Side chains at the interface of a DUF1824 minibinder

The starting design is a helical minibinder of 89 residues that sits against a DUF1824 family protein from Cyanophyceae, mainly through its fourth and fifth helices.

Target sequence: MSPNLREKVHQAVEALLNDLSVDSFVLCVTRDFWDSYDENDFLDAYKEADKYYRESIIYVTEILGCNGAVIKRSENNFPSWLPVDEACFWYLDARTFVLYWEHEDKELPVVVWLYAFNPMLRSHRLFNYEIEE

Starting binder sequence: MSRVDRAVERFSRRLGRPIRNASEVIEVFLELVNEGYTPREIMRILSRLMGNDAALAHKLMTQAMRELKRTNREAGDVLREVIVLLLYQ

Backbone model:
């Protein structure tokens, strides 16, 4: 059991529920890969991030009092704009919460995110950022 | 008023809106490096210029870092440090 993670998830969920102007929280960050390109180090960090992601599913579900939907990229209902292989979604009245982990660049840490967006508005700028002209 | 606050005010006025692409990140970042701002100061300034949206800042700064590394590896390495600071705050 990771008591720091539970507290961090609780604070993130409460902030997202109470303030619609707040969109995201980092829940966990793995080691930095600045000077490492070893594939085994990546695999270890992915296992760690996946563990925290799955624990966070439990904590978010407890706080919200409703089950999330774990959806994989291979499924028809996975949003094409979400560049990860798996995510957990909670469809709430005001906003949708999405929990996932990603490794955006090999030299950066693996990150576990909790993100909230209004599916009826363009407020999910994370996945609609402007392409440079 | 701190130098961070002054930089945020200056670039906010010049841009007229939050940063929305990697090119704007690069432009602001390089000016701040040339003016001697620290990676932590740059992290704070860029984050505020993107509306304190950590997920957006992470994506745009990472794209900017990759673009900078192609032409200016040293600048890209500094921006990488800025991203790590953002993630650990």
């Amino acid at each position: 059991m990771s008591p720091n993670l539970r507290e961090k998830v609780h604070q993130a969920v409460e902030a997202l529920l109470n303030d619609l102007s707040v969109d995201s929280f980092v829940l966990c960050v793995t080691r930095d890969f600045w000077d490492s390109y070893d594939e085994n180090d990546f695999l270890d960090a992915y296992k760690e991030a996946d563990k925290y992601y799955r624990e966070s599913i439990i904590y978010v579900t407890e706080i919200l009092g409703c089950n999330g939907a774990v959806i994989k990229r291979s499924e028809n209902n996975f949003p094409s704009w979400l560049p990860v292989d798996e995510a957990c979604f909670w469809y709430l009245d005001a906003r949708t919460f999405v929990l996932y982990w990603e490794h955006e660049d090999k030299e950066l840490p693996v990150v576990v995110w909790l993100y909230a967006f209004n599916p009826m508005l363009r407020s999910h700028r994370l996945f609609n950022y402007e392409i440079e002209e | 008023m701190s130098r961070v606050d002054r930089a945020v005010e200056r670039f906010s006025r010049r841009l007229g809106r939050p940063i929305r692409n990697a090119s704007e990140v690069i432009e602001v970042f390089l000016e701040l490096v040339n003016e001697g701002y620290t990676p932590r100061e740059i992290m704070r300034i860029l984050s505020r210029l993107m509306g304190n949206d950590a997920a957006l800042a992470h994506k745009l700064m990472t794209q900017a870092m990759r673009e900078l590394k192609r032409t200016n590896r040293e600048a890209g390495d500094v921006l990488r440090e800025v991203i790590v600071l953002l993630l650990y705050q």

On binder helix 4, A54, A55 and H58 gather around W113, a strand residue of the target, while K59, R66 and K69 form salt bridges along the target's acidic stretch of E102, E104, D105 and E107. On helix 5, R80 pairs with target D32, and L87 rests against target V29, P109 and V111. Every structure and binding outcome here comes from computational prediction, not measurement.

Problem: Does A to L at position 55 weaken the binder's predicted hold on the target?

Solution: No, the modelled hold becomes firmer, and this variant becomes the running best. Like alanine, leucine makes a backbone hydrogen bond to target S24 and touches target W113, Y115 and L126. The partners are the same, so the larger side chain probably fills the space between them better.

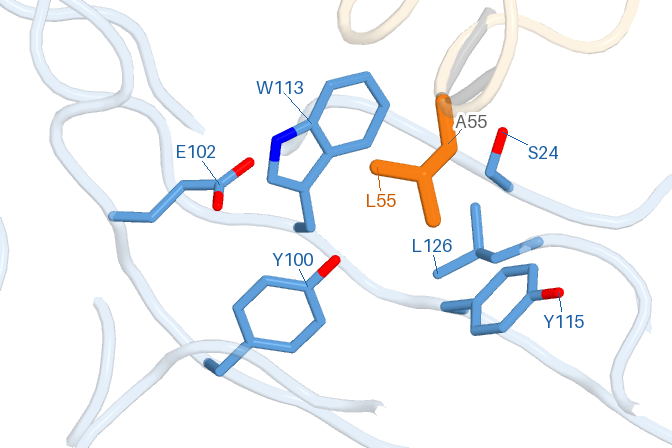
A to L at position 55, with the old side chain gray, the new one orange, and target residues including S24, W113, Y115 and L126 blue. These views use one predicted model apiece and draw its polar contacts as dashes; only those that persist from model to model count as bonds in the text.

Problem: What is the predicted effect on binding of P to K at position 18, R to L at position 66 and R to K at position 80?

Solution: Negative, so all three are dropped. Position 18 has no lasting target contact either way. Leucine at 66 loses the salt bridge to target D105. Lysine at 80 pairs with target E107 but gives up arginine's bonds to target D32 and the E107 backbone. These losses may explain the decline, though no single substitution can be blamed.

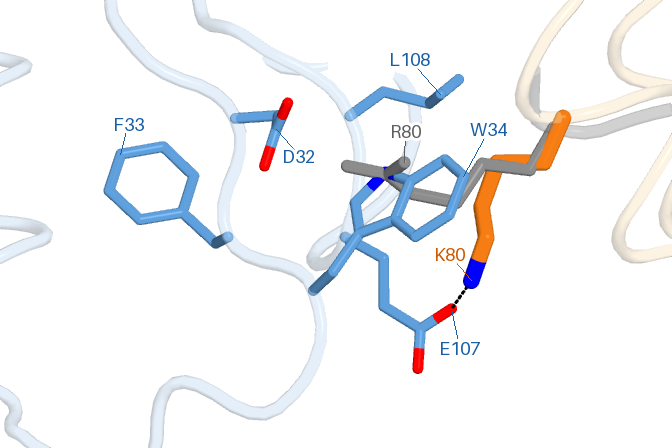
R to K at position 80, near target D32, W34, E107 and L108.

Problem: Should L to I at position 60 go into an affinity-maturation round?

Solution: It is optional, as predicted binding seems unaffected. Isoleucine rests against target Y129, which leucine only grazes, while binder T62 loses contact with target D105. The running best keeps leucine.

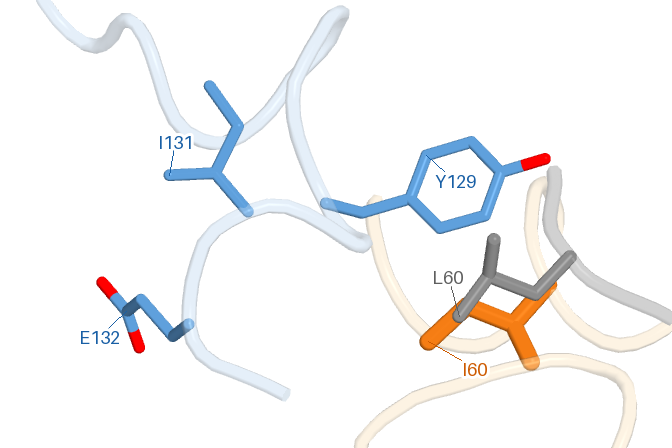
L to I at position 60, near target Y129, I131 and E132.

Problem: How does R to K at position 20 affect the computed favourability of binding?

Solution: It is essentially unaffected, and arginine stays. In the running best this loop residue only brushes target Y129, and lysine is similarly peripheral, skimming target Y129 and E130.

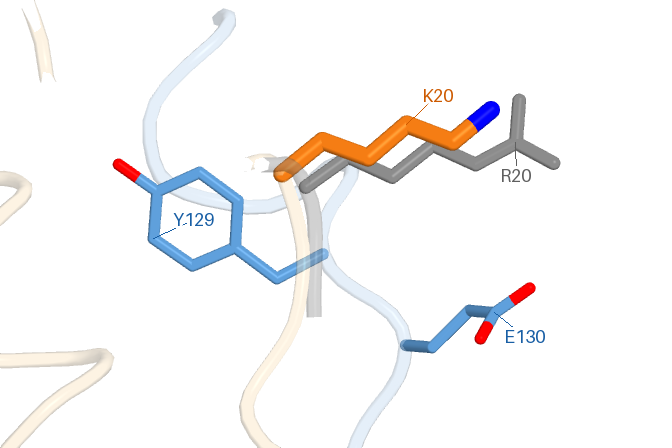
R to K at position 20, beside target Y129 and E130.

Problem: Compared with the running best, does predicted binding improve with L to R at position 60, R to E at position 66 and L to A at position 87?

Solution: No, it declines sharply, and the variant is discarded. Arginine at 60 lies against target Y129, but glutamate at 66 replaces a salt bridge to target D105 with neighbouring negative charges. Alanine at 87 loses leucine's packing against target P109, V111 and W113. Repulsion and lost hydrophobic contact plausibly both contribute, outweighing new salt bridges elsewhere.

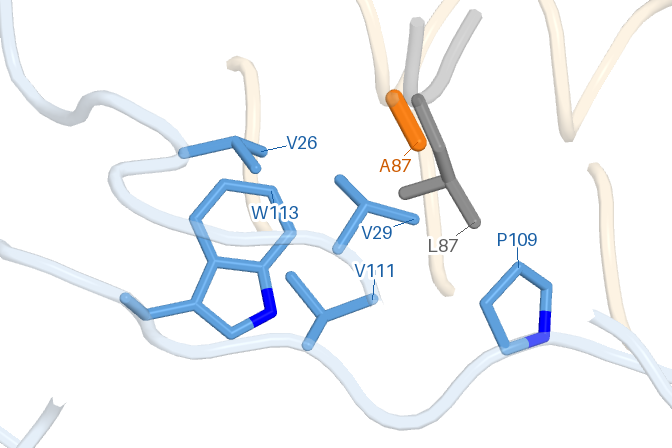
L to A at position 87, facing target V26, V29, P109, V111 and W113.

Problem: So if I introduce A to E at position 22, does predicted binding go down?

Solution: No, it holds steady. Neither residue at this helix 2 position keeps in contact with the target, so the added charge appears to have little to act on. Alanine remains.

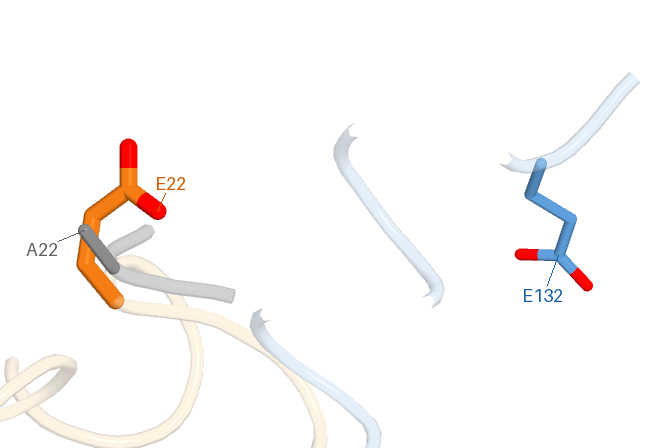
A to E at position 22, with target E132.

Problem: Does H to Y at position 58 loosen the binder's modelled grip?

Solution: No, the predicted grip tightens, and tyrosine joins the running best. It keeps histidine's contacts with target E104 and W113 and also reaches target L108. The larger ring probably helps by spanning the strand and the adjoining loop, even though binder T62 loses contact with target D105.

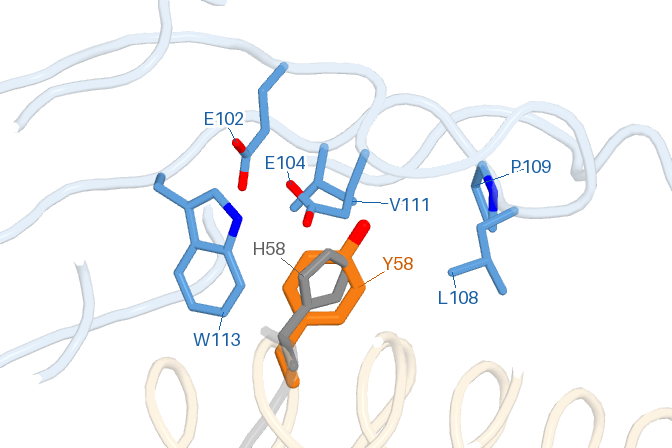
H to Y at position 58, among target residues including E104, L108 and W113.

Problem: How does V to Y at position 84 affect predicted binding?

Solution: Neutral. Valine on helix 5 only grazes the target, whereas tyrosine hydrogen bonds to target D32 and lies against P109. However, the salt bridges from binder R66 to target E104 and binder R73 to target E107 disappear. Gains and losses may cancel, and valine stays.

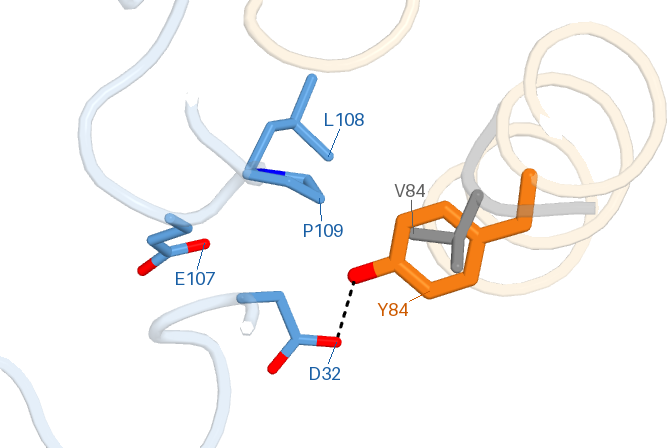
V to Y at position 84, near target D32, E107, L108 and P109.

Problem: Does A to L at position 54 belong in an affinity-maturation round?

Solution: Yes, it is predicted to boost binding, and it is carried forward. Both residues touch target W113, and binder Y88 loses its hydrogen bond to the backbone of target T30, so the contacts alone do not explain the gain. Leucine may cover more of the tryptophan ring.

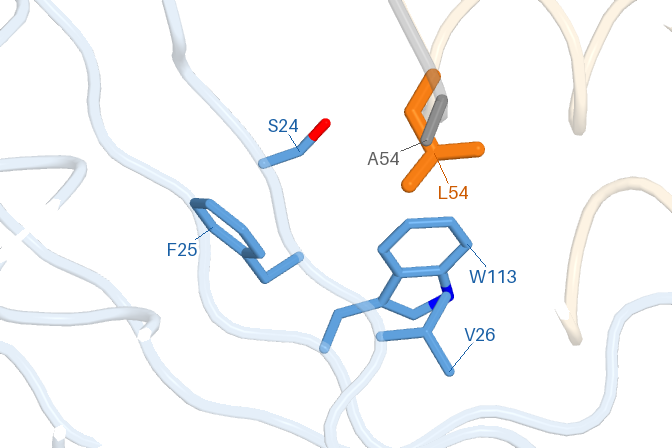
A to L at position 54, beside target S24, F25, V26 and W113.

Problem: What happens to the computed favourability of binding with Q to G at position 63?

Solution: It stays about level. Although this position is on helix 4, neither residue engages the target consistently. Glycine generally makes helices less stable, but no clear cost appears here. Glutamine is retained.

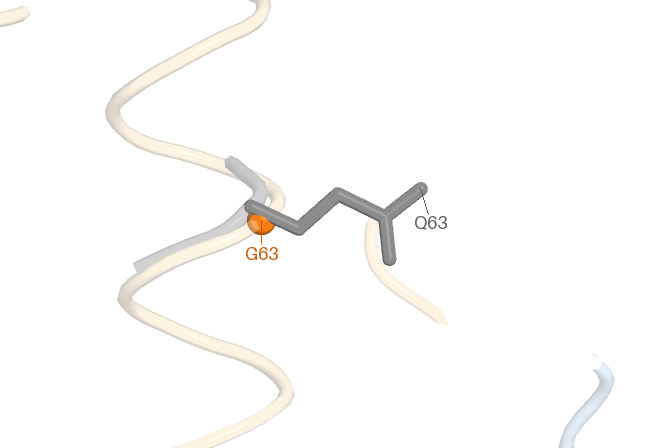
Q to G at position 63, with no target residue close enough to draw.

Problem: Against the running best, is M to F at position 50 expected to improve binding?

Solution: No, predicted binding is on a par, so methionine stays. Neither side chain on helix 3 makes a lasting target contact, which suggests the aromatic ring has no target surface to cover.

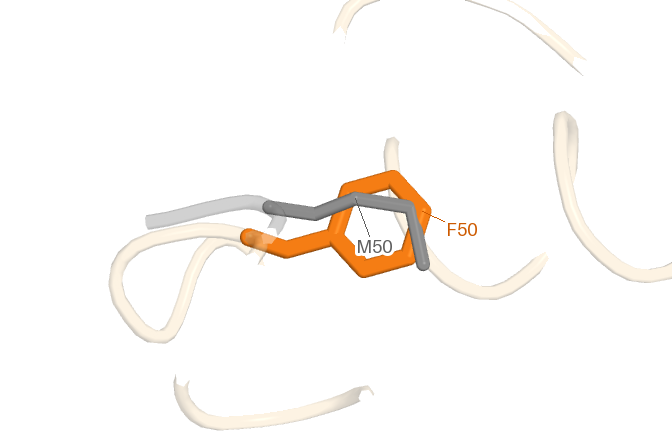
M to F at position 50, with no target residue within drawing range.

Problem: If I introduce L to Q at position 87, does predicted binding drop?

Solution: Yes, it drops steeply, and leucine is kept. Leucine nestles against target P109, V111 and W113, while glutamine only skims this patch and loses W113. The two are similar in size, so the likely trouble is a polar amide facing a nonpolar surface. This lone substitution also suggests that alanine at 87 contributes to the earlier sharp decline.

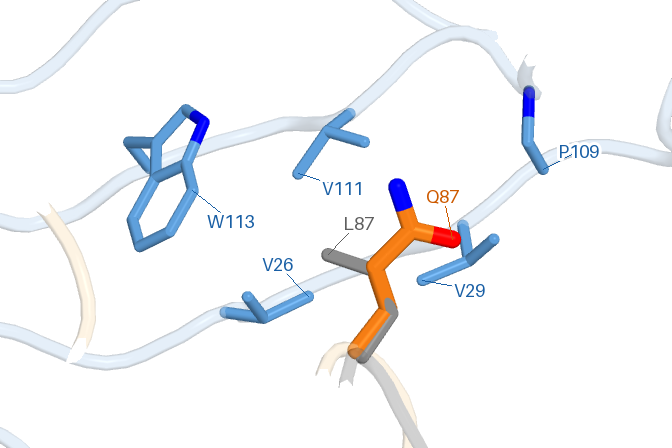
L to Q at position 87, facing target V26, V29, P109, V111 and W113.

Problem: Does D to M at position 53 reduce the predicted hold on the target?

Solution: No, the modelled hold is much the same. Aspartate in this binder loop sits near the like charge of target D23 but forms a salt bridge with target R125. Methionine rests against D23 and removes both the repulsion and the attraction, perhaps an even trade. It is not adopted.

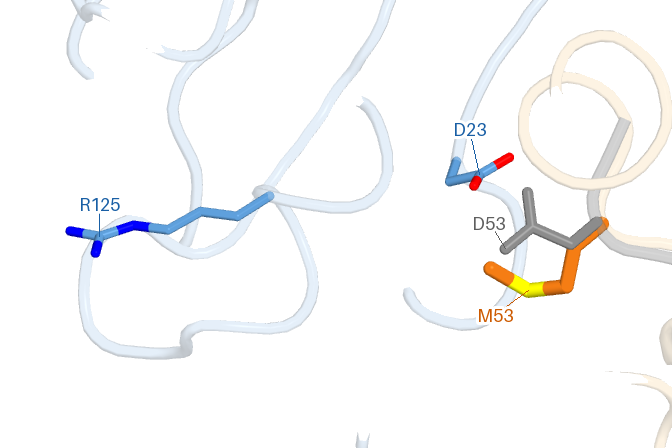
D to M at position 53, near target D23 and R125.

Problem: What is the predicted effect on binding of S to Y at position 47, D to N at position 53 and Y to R at position 88?

Solution: Positive, and all three enter the running best. Position 47 has no regular target contact before or after. Asparagine at 53 gives up the salt bridge to target R125 but replaces repulsion from target D23 with a hydrogen bond. Arginine at 88 keeps contact with target V29 and hydrogen bonds to the T30 backbone. New packing appears too, including binder L54 against target F25. The hydrogen bonds are plausible contributors, but the credit belongs to the set.

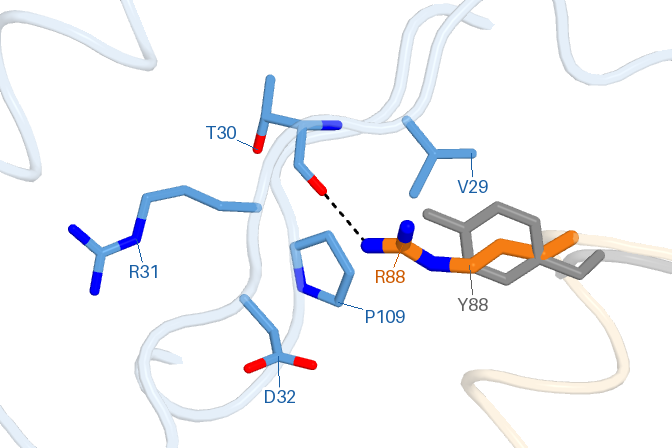
Y to R at position 88, near target V29, T30, R31 and D32.

Problem: Should I to S at position 83 be included in affinity maturation?

Solution: It is optional, with computed binding about unchanged. Serine loses isoleucine's contact with target L108, which may matter little because binder Y58, T62 and M65 also cover that residue. The running best keeps isoleucine.

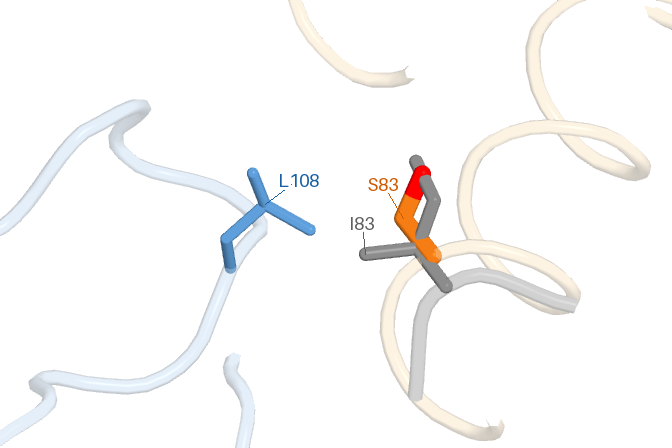
I to S at position 83, beside target L108.

Problem: How does the modelled favourability of binding respond to E to D at position 67, D to E at position 77 and R to N at position 80?

Solution: It hardly moves, and none is carried forward. Position 67 remains without a stable target contact, and position 77 still touches target W34. Asparagine at 80 also keeps W34, but loses target E107 and trades the salt bridge with target D32 for a hydrogen bond. New contacts from binder K69 and R73 to W34 may offset these losses and others at binder N53 and L54.

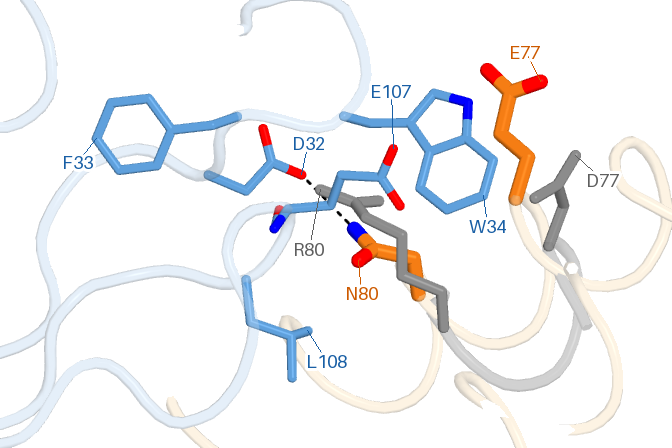
R to N at position 80 and D to E at position 77, near target D32, W34 and E107.

The overall best design carries Y47, N53, L54, L55, Y58 and R88. It is predicted to bind far better than the starting design, and its interface is modelled with confidence.

Final binder sequence: MSRVDRAVERFSRRLGRPIRNASEVIEVFLELVNEGYTPREIMRILYRLMGNNLLLAYKLMTQAMRELKRTNREAGDVLREVIVLLLRQ

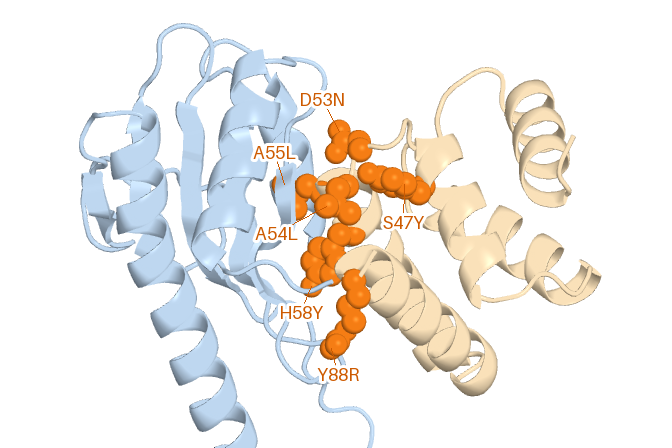
The final complex, with the target pale blue, the binder pale orange and side chains that differ from the start as orange spheres.

The predictions favour a binder that covers the hydrophobic surface around target W113 with substantial side chains: leucine at 54 and 55, tyrosine at 58 reaching target L108, and leucine at 87 against target V29, P109 and V111. Position 87 is the most clearly sensitive, with a polar residue strongly disfavoured and a small one suspect.

Around that core, the favoured design meets the target's acidic residues with binder K59, R66, K69, R73 and R80, and offers hydrogen bonds from N53 and R88. Arginine at 66 looks worth keeping, since both variants that replace it fare worse, although each carries other substitutions. Position 80 tolerates asparagine in one combination that preserves a bond to target D32. The predictions argue for caution about adding negative charge beside target D105, and they show little reward for lone substitutions at positions such as 22, 50 and 63 that do not engage the target.